The target was the addiction module toxin RelE from Gammaproteobacteria, possibly a single domain of it. The binder was a nanobody (VHH) of 120 residues, addressing a site where target helices and strands lie side by side, bordered by loops. All structures and binding effects described here were computed, and none was measured in a laboratory.

Target sequence: MKKMITIIEFAGFLSQVGNSISPDERDEFITYIANNPEVGDIIPGTGGVRKVRWGSKDKGKSGGVRVIYYFYNESAPIFLLTVYGKGEKENLSPEQKKQISALAQVLKAECKLNRSQHYD

Starting nanobody: QVKLQQSGGGLVQPGGSLRLSCAASESIEGYAIVGWYRQAPGNQRELVATIFLEDYIGYADSVKGRFTISRDNAKNTVYLQMNNLEPGDTAVYYCNLLDLDPDLKIKKYWGQGTQVTVSS

Computed backbone of the complex, before any changes:
Amino acid sequence: MKKMITIIEFAGFLSQVGNSISPDERDEFITYIANNPEVGDIIPGTGGVRKVRWGSKDKGKSGGVRVIYYFYNESAPIFLLTVYGKGEKENLSPEQKKQISALAQVLKAECKLNRSQHYD
Amino acid sequence: QVKLQQSGGGLVQPGGSLRLSCAASESIEGYAIVGWYRQAPGNQRELVATIFLEDYIGYADSVKGRFTISRDNAKNTVYLQMNNLEPGDTAVYYCNLLDLDPDLKIKKYWGQGTQVTVSS
């Protein structure tokens, strides 16, 4: 149990997630994505930002969310950027893609820094 | 709007130390990335050090082991302790807060910049 990927939740994700899923479902998703970081499809033109559909075991067929996230490699965090609920917009606008692409460049640079887990 | 007020730069001999401070007008705990960048004349601004959350810290290769990023949440302040300074560390240093808002717009704030000059 020592190889846990760090999850970083941006304000866009935090402010939207409670509108779509319960705290228990959010914890379930966190476990899912940590174990399956490459499960989402890369959104073209974003420099590696991914999209995944996910539903809890209790809501799989009719419930669910679409999560936008960034994953560089297993030595770096998974960045949860935003989430959309059922029936919401499926595609990002050109302007949203531009913003997320700019953010992805920042996140990529951050992922390349020398890292250490701080135990103090 | 968040305001970032920097202090602490100056002129120092090689091998010397400086501590940079960056005081925010509101809590820094709400930002996914807290960091320091630097820019020498004629160069692009480069990432120096970051803190994600409480304890996920990264450093550029060129400063690892010499620089230490830290924060004091009670004072809404970020620090960069710079030891064993070299002429190549001469630059304007900028603190930065970054997050992504619910509308998928980057929330990014810069300090005004602090000159650090290491003269041989």

Numbering runs sequentially along each chain rather than by an antibody scheme, and all substitutions were in the binder. At the start, CDR2 lay against target T6, I8, P77, F79 and the stretch from E110 to R115. CDR3 reached target F10 to G12, the strand carrying L81 and T82, and the helix around L103. Each variant was compared with the working design, the best one up to that point.

The first variant was I57->L + P102->I. In CDR2, I57 had only grazed target N114, R115, S116 and H118, while P102 in CDR3 grazed target G12, S15 and Q16. The pair was predicted to be neutral for binding and was not kept. L57 brushed target Q117 and H118, and I102 brushed the same residues as the proline. Both side chains seemed too peripheral to bury useful surface.

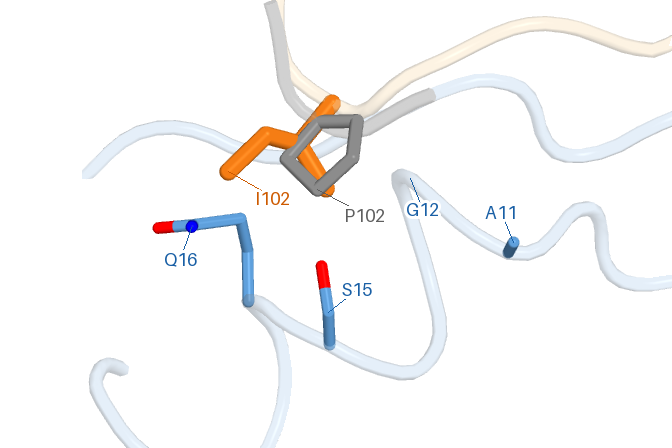
P102->I beside target A11, G12, S15 and Q16, with the old side chain in gray, the new one in orange and target residues in blue. These views use one predicted model apiece and draw its polar contacts as dashes; the text counts only contacts that most of the models share.

P102->T put a small polar residue at the same lightly touching position. The computed outcome was no real change in binding, and proline stayed. T102 added only a faint contact with target T82, suggesting that this position needed neither the proline ring nor a particular polarity.

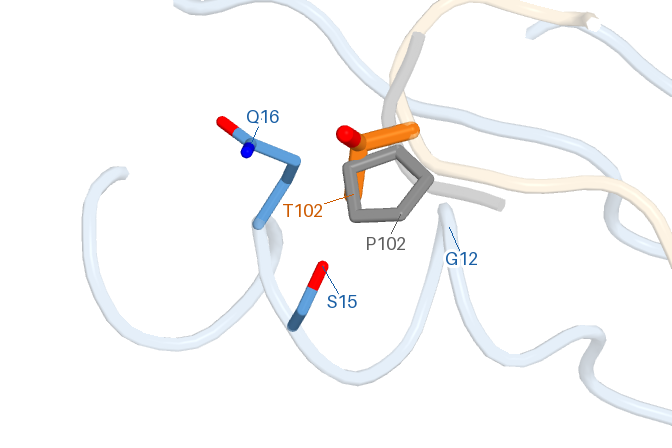
P102->T with target G12, S15 and Q16.

G58->L added a side chain in CDR2, where glycine had scarcely reached target L113, N114 and R115. The result was a tighter predicted binder, which became the working design. L58 packed against that whole stretch, probably covering nonpolar surface that glycine had left open. Elsewhere, binder I33 met target F10, binder F52 met target P77, and the hydrogen bond to target E110 passed from binder T50 to Y37.

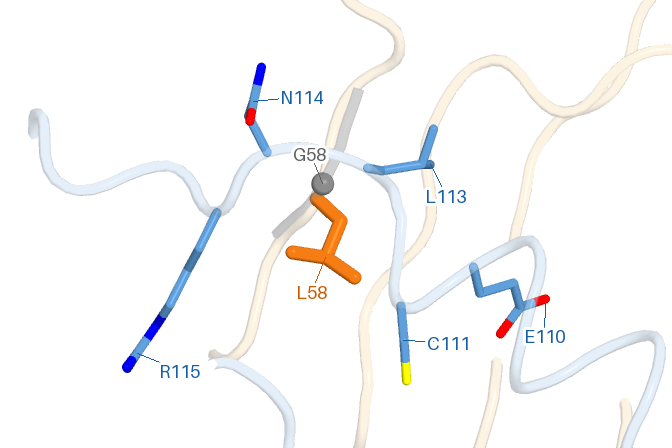
G58->L with target E110, L113, N114 and R115.

Y56->F + L98->F changed both CDR2 and CDR3. Y56 had rested on target T6, P77 and R115 and hydrogen-bonded to the backbone of target S75, while L98 had lightly touched target F10, L103 and V106. With these substitutions, the modelled grip was far worse, and the variant was dropped. F56, lacking the hydroxyl, lost the hydrogen bond and also left target R115. F98 packed more closely on the leucine's neighbors, but binder L104 lost target Q96 and binder I106 lost target Q99. Either the missing hydroxyl or crowding by the new ring could have been responsible.

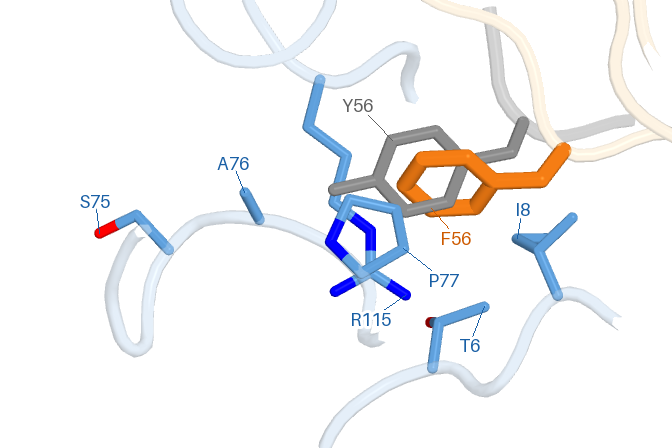
Y56->F with target T6, S75, P77 and R115.

L104->H replaced a CDR3 leucine nestled among target T82, L92, Q96 and I100. The prediction was a much worse binder, so leucine was retained. No reliable bound arrangement emerged, leaving no new contacts to interpret. A polar imidazole was plausibly a poor match for the nonpolar surface of target L92 and I100.

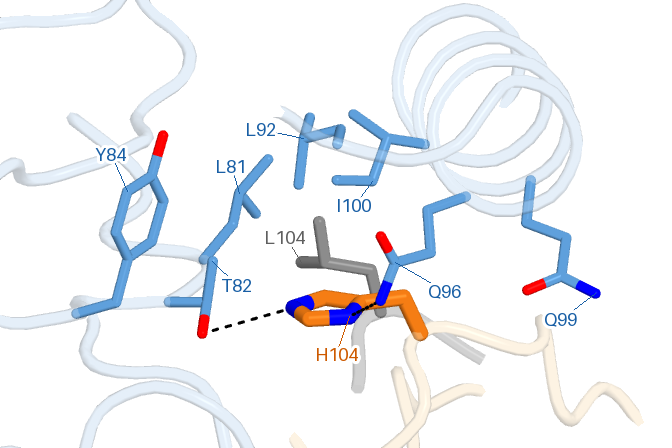
L104->H with target T82, L92, Q96 and I100.

D103->E lengthened an acidic CDR3 residue whose backbone hydrogen-bonded to target Q96. It was predicted to be unfavorable for binding and was set aside. E103 made the same bond, so the contacts did not explain the loss.

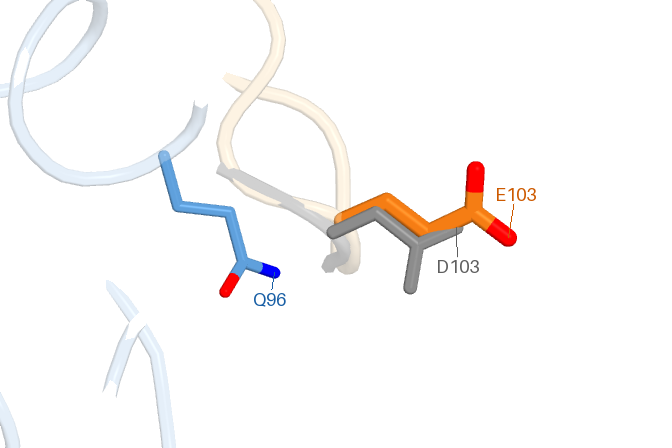
D103->E with target Q96.

Y56->W enlarged the ring that lay on target T6, P77 and R115 and bonded to the target S75 backbone. The computed outcome was a large loss of binding, and tyrosine stayed. W56 kept target T6 and P77 and reached I8, but gave up R115 and the S75 bond. Binder T50, F52 and I57 also lost their hold on target E110, P77 and S116, respectively. The indole apparently could not replace the hydroxyl, and its bulk may have shifted CDR2.

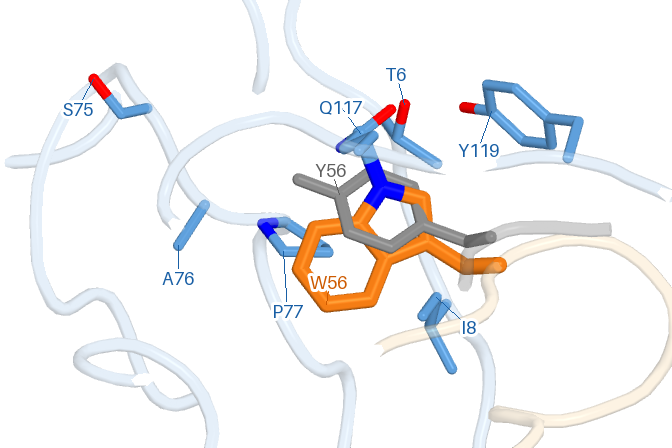
Y56->W with target T6, I8, S75 and P77.

D99->I altered a CDR3 aspartate that sat against target F10 and A11 and hydrogen-bonded to the A11 backbone. The resulting binder was predicted to be far looser than the working design and was discarded. The complex could not be modelled with confidence. Isoleucine has no side-chain hydrogen-bond acceptor, so it may have removed a polar anchor for the loop.

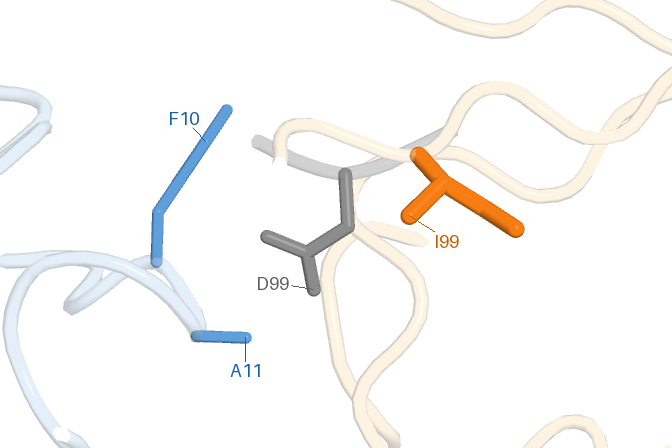
D99->I with target F10 and A11.

I57->M came next. In the working design, I57 packed against target S116 and shared a backbone hydrogen bond with it. With methionine, the binder was expected to grip the target better, and the substitution joined G58->L in the working design. Yet M57 only skimmed target N114, R115 and S116, and the bond from binder Y37 to target E110 disappeared. The contacts offered no explanation for the gain.

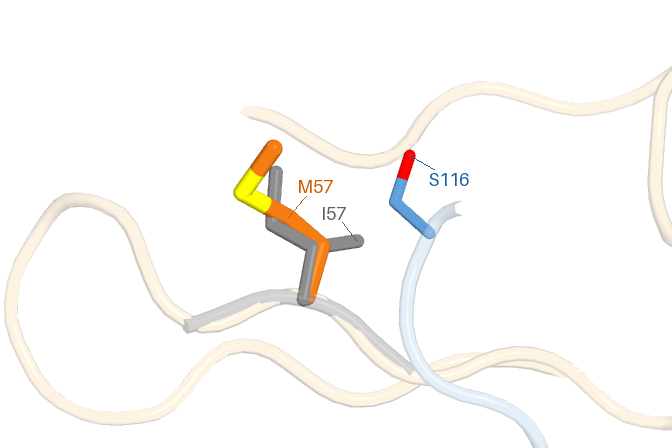
I57->M with target S116.

T50->E + L58->S changed two CDR2 residues, T50 lying against target E110 and L58 against target L113 to R115. The pair probably made a much worse binder, according to the prediction, and was not kept. No dependable pose was found. A glutamate beside target E110 could have been repelled, and serine would have covered less than leucine, but these effects could not be separated.

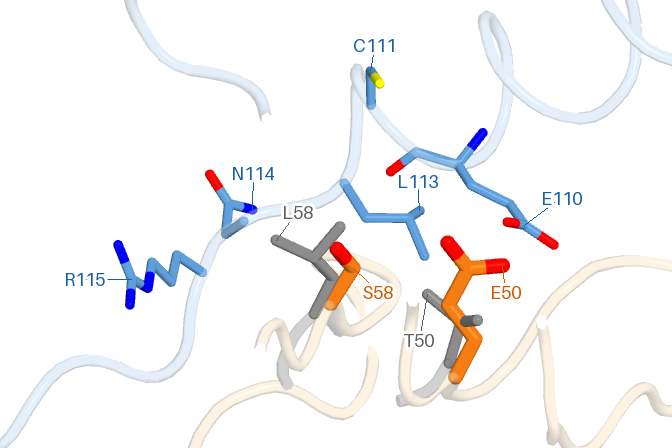
L58->S + T50->E laid onto the earlier design's pose, with target E110, L113, N114 and R115.

L58->I moved the branch point of the side chain covering target L113, N114 and R115. It was computed to be unfavorable for binding, and leucine remained. I58 touched target E110, L113 and N114 but no longer R115. Binder T50 regained its hydrogen bond to target E110, while binder F52 lost target P77. Shape seemed to matter here as well as hydrophobicity.

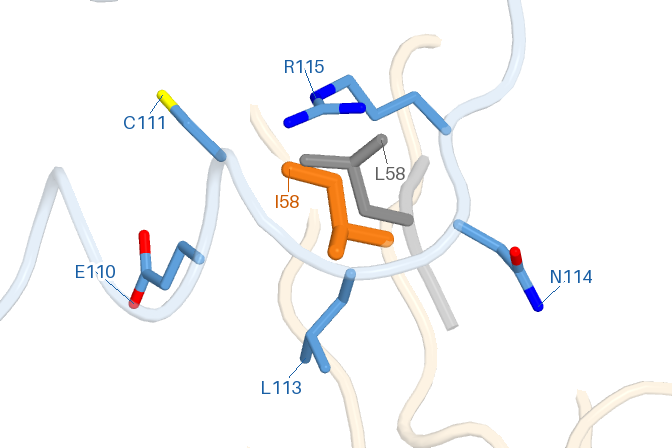
L58->I with target E110, L113, N114 and R115.

L53->N + L58->I repeated that substitution and also replaced the CDR2 leucine resting on target I8. The predicted outcome was no real change in binding, so the working design stood. I58 packed on target E110 and L113, and binder F52 again lost target P77. N53 hydrogen-bonded to the backbone of target E9, while binder E54 moved onto target I8, close to the like charge of E9. Since L58->I alone had been unfavorable, the asparagine may have offset its cost.

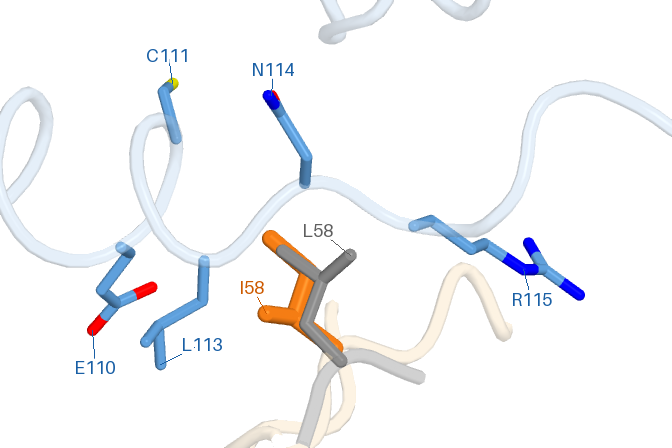
L58->I with target E110, L113, N114 and R115.

I106->V shortened a CDR3 residue that touched target Q99, A102 and L103 and made a backbone hydrogen bond to Q99. The variant was modelled as about as tight a binder as the working design and was not adopted. The valine kept both the bond and the packing with target Q99 but lost A102 and L103, so that extra reach appeared to contribute little.

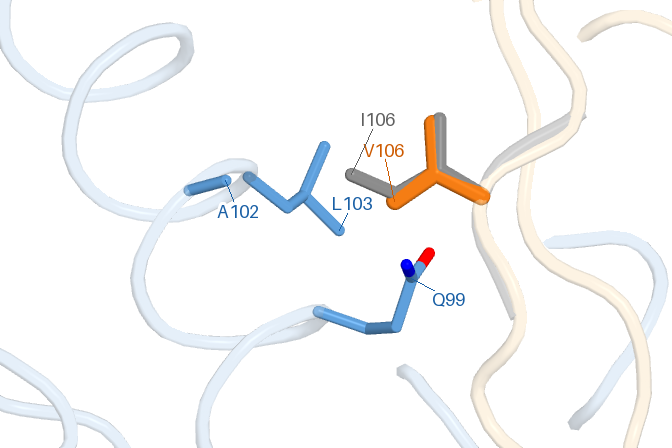
I106->V with target Q99, A102 and L103.

Y56->R + L104->F replaced the tyrosine at target T6, S75, P77 and R115, along with the leucine among target T82, L92, Q96 and I100. With this pair, the predicted grip was far worse, and neither substitution was kept. F104 preserved the leucine's contacts and added target I68, whereas R56 held only target T6, through packing and a hydrogen bond. Binder F52 lost target P77 and E110, and binder L53 lost target I8, although binder T50 bonded to target E110 again. The damage seemed centered on CDR2, but F104 was never tested alone.

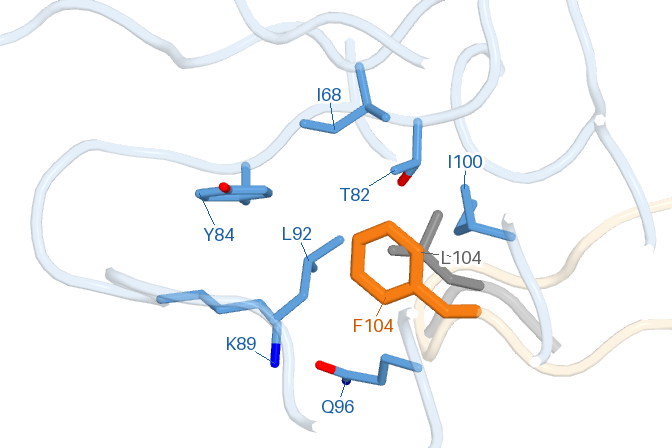
L104->F with target I68, T82, L92, Q96 and I100.

T50->A trimmed the threonine lying against target E110. The prediction pointed to a much worse binder, and threonine stayed. The variant had no trustworthy bound pose. Earlier variants had lost or regained the T50 hydrogen bond without binding following suit, so threonine's packing or its support of CDR2 was the likelier contribution.

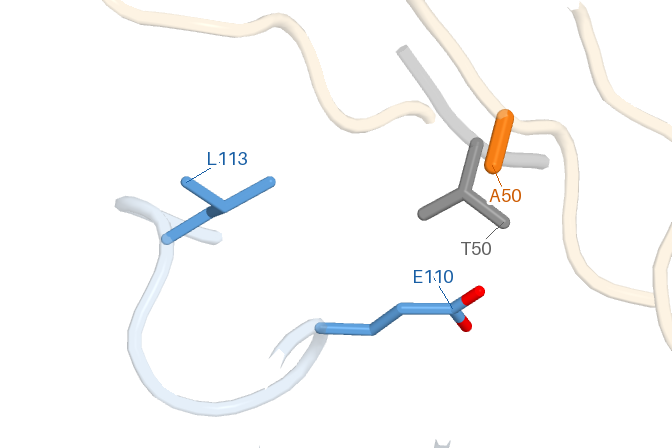
T50->A with target E110 and L113.

Y56->V + L58->N replaced the ring at target T6, S75, P77 and R115 and the leucine on target L113 to R115. The combination was predicted to be strongly unfavorable for binding and was dropped. V56 merely brushed target R115. N58 hydrogen-bonded to target E110 but packed only on L113. Binder I33 and D99 lost target F10, and binder F52 lost target P77. One new polar bond apparently could not make up for so much lost packing.

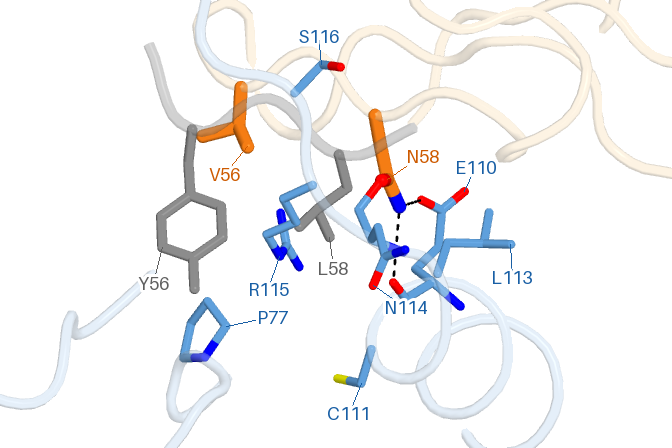
L58->N + Y56->V with target P77, E110, L113, N114 and R115.

D101->G + D103->N removed two negative charges from CDR3. D101 had just grazed target G12, and the backbone of D103 had bonded to target Q96. The computed outcome was a gain in binding, and the variant became the working design. G101 lay lightly against target A11 and G12, N103 only brushed target Q96, and binder L100 gained a backbone hydrogen bond with target A11. Binder P102 lost its packing on target G12 and Q16, and binder L104 lost target L92. Glycine's flexibility or the reduced charge may have let the loop settle differently, but neither substitution could be credited alone.

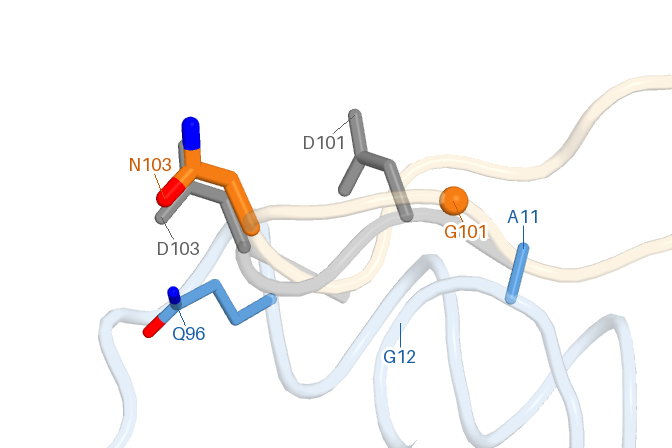
D103->N + D101->G with target A11, G12 and Q96.

The best design overall carried I57->M + G58->L + D101->G + D103->N. It was predicted to bind far better than the starting nanobody, with a confidently modelled interface.

Final nanobody: QVKLQQSGGGLVQPGGSLRLSCAASESIEGYAIVGWYRQAPGNQRELVATIFLEDYMLYADSVKGRFTISRDNAKNTVYLQMNNLEPGDTAVYYCNLLDLGPNLKIKKYWGQGTQVTVSS

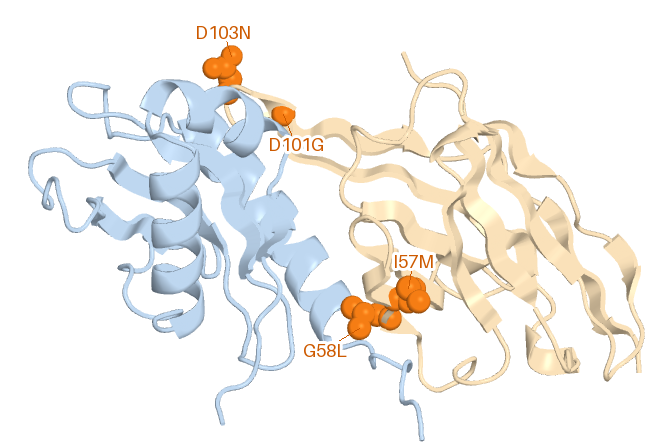
The whole final complex, with the target in pale blue, the binder in pale orange and side chains that differ from the start as orange spheres.

Taken together, the predictions favored a CDR2 with leucine at 58 covering target L113 to R115, threonine at 50, and tyrosine at 56, whose ring lay on target T6, P77 and R115 while its hydroxyl reached the S75 backbone. Methionine was preferred at 57, for reasons that remained unclear. In CDR3, they favored aspartate at 99 for the target A11 backbone, nonpolar leucine at 104 beside target I100, and the uncharged pair G101 and N103. Binder F52, on target I8, P77, F79 and E110, and binder L100, on target F10, L81 and L103, also carried the modelled interface but were never varied. Binder positions 102 and 106 tolerated the substitutions tried. The predictions argued against alanine at 50, isoleucine alone at 58, isoleucine at 99, glutamate at 103 and histidine at 104, and every variant that gave up Y56 was predicted to bind far worse.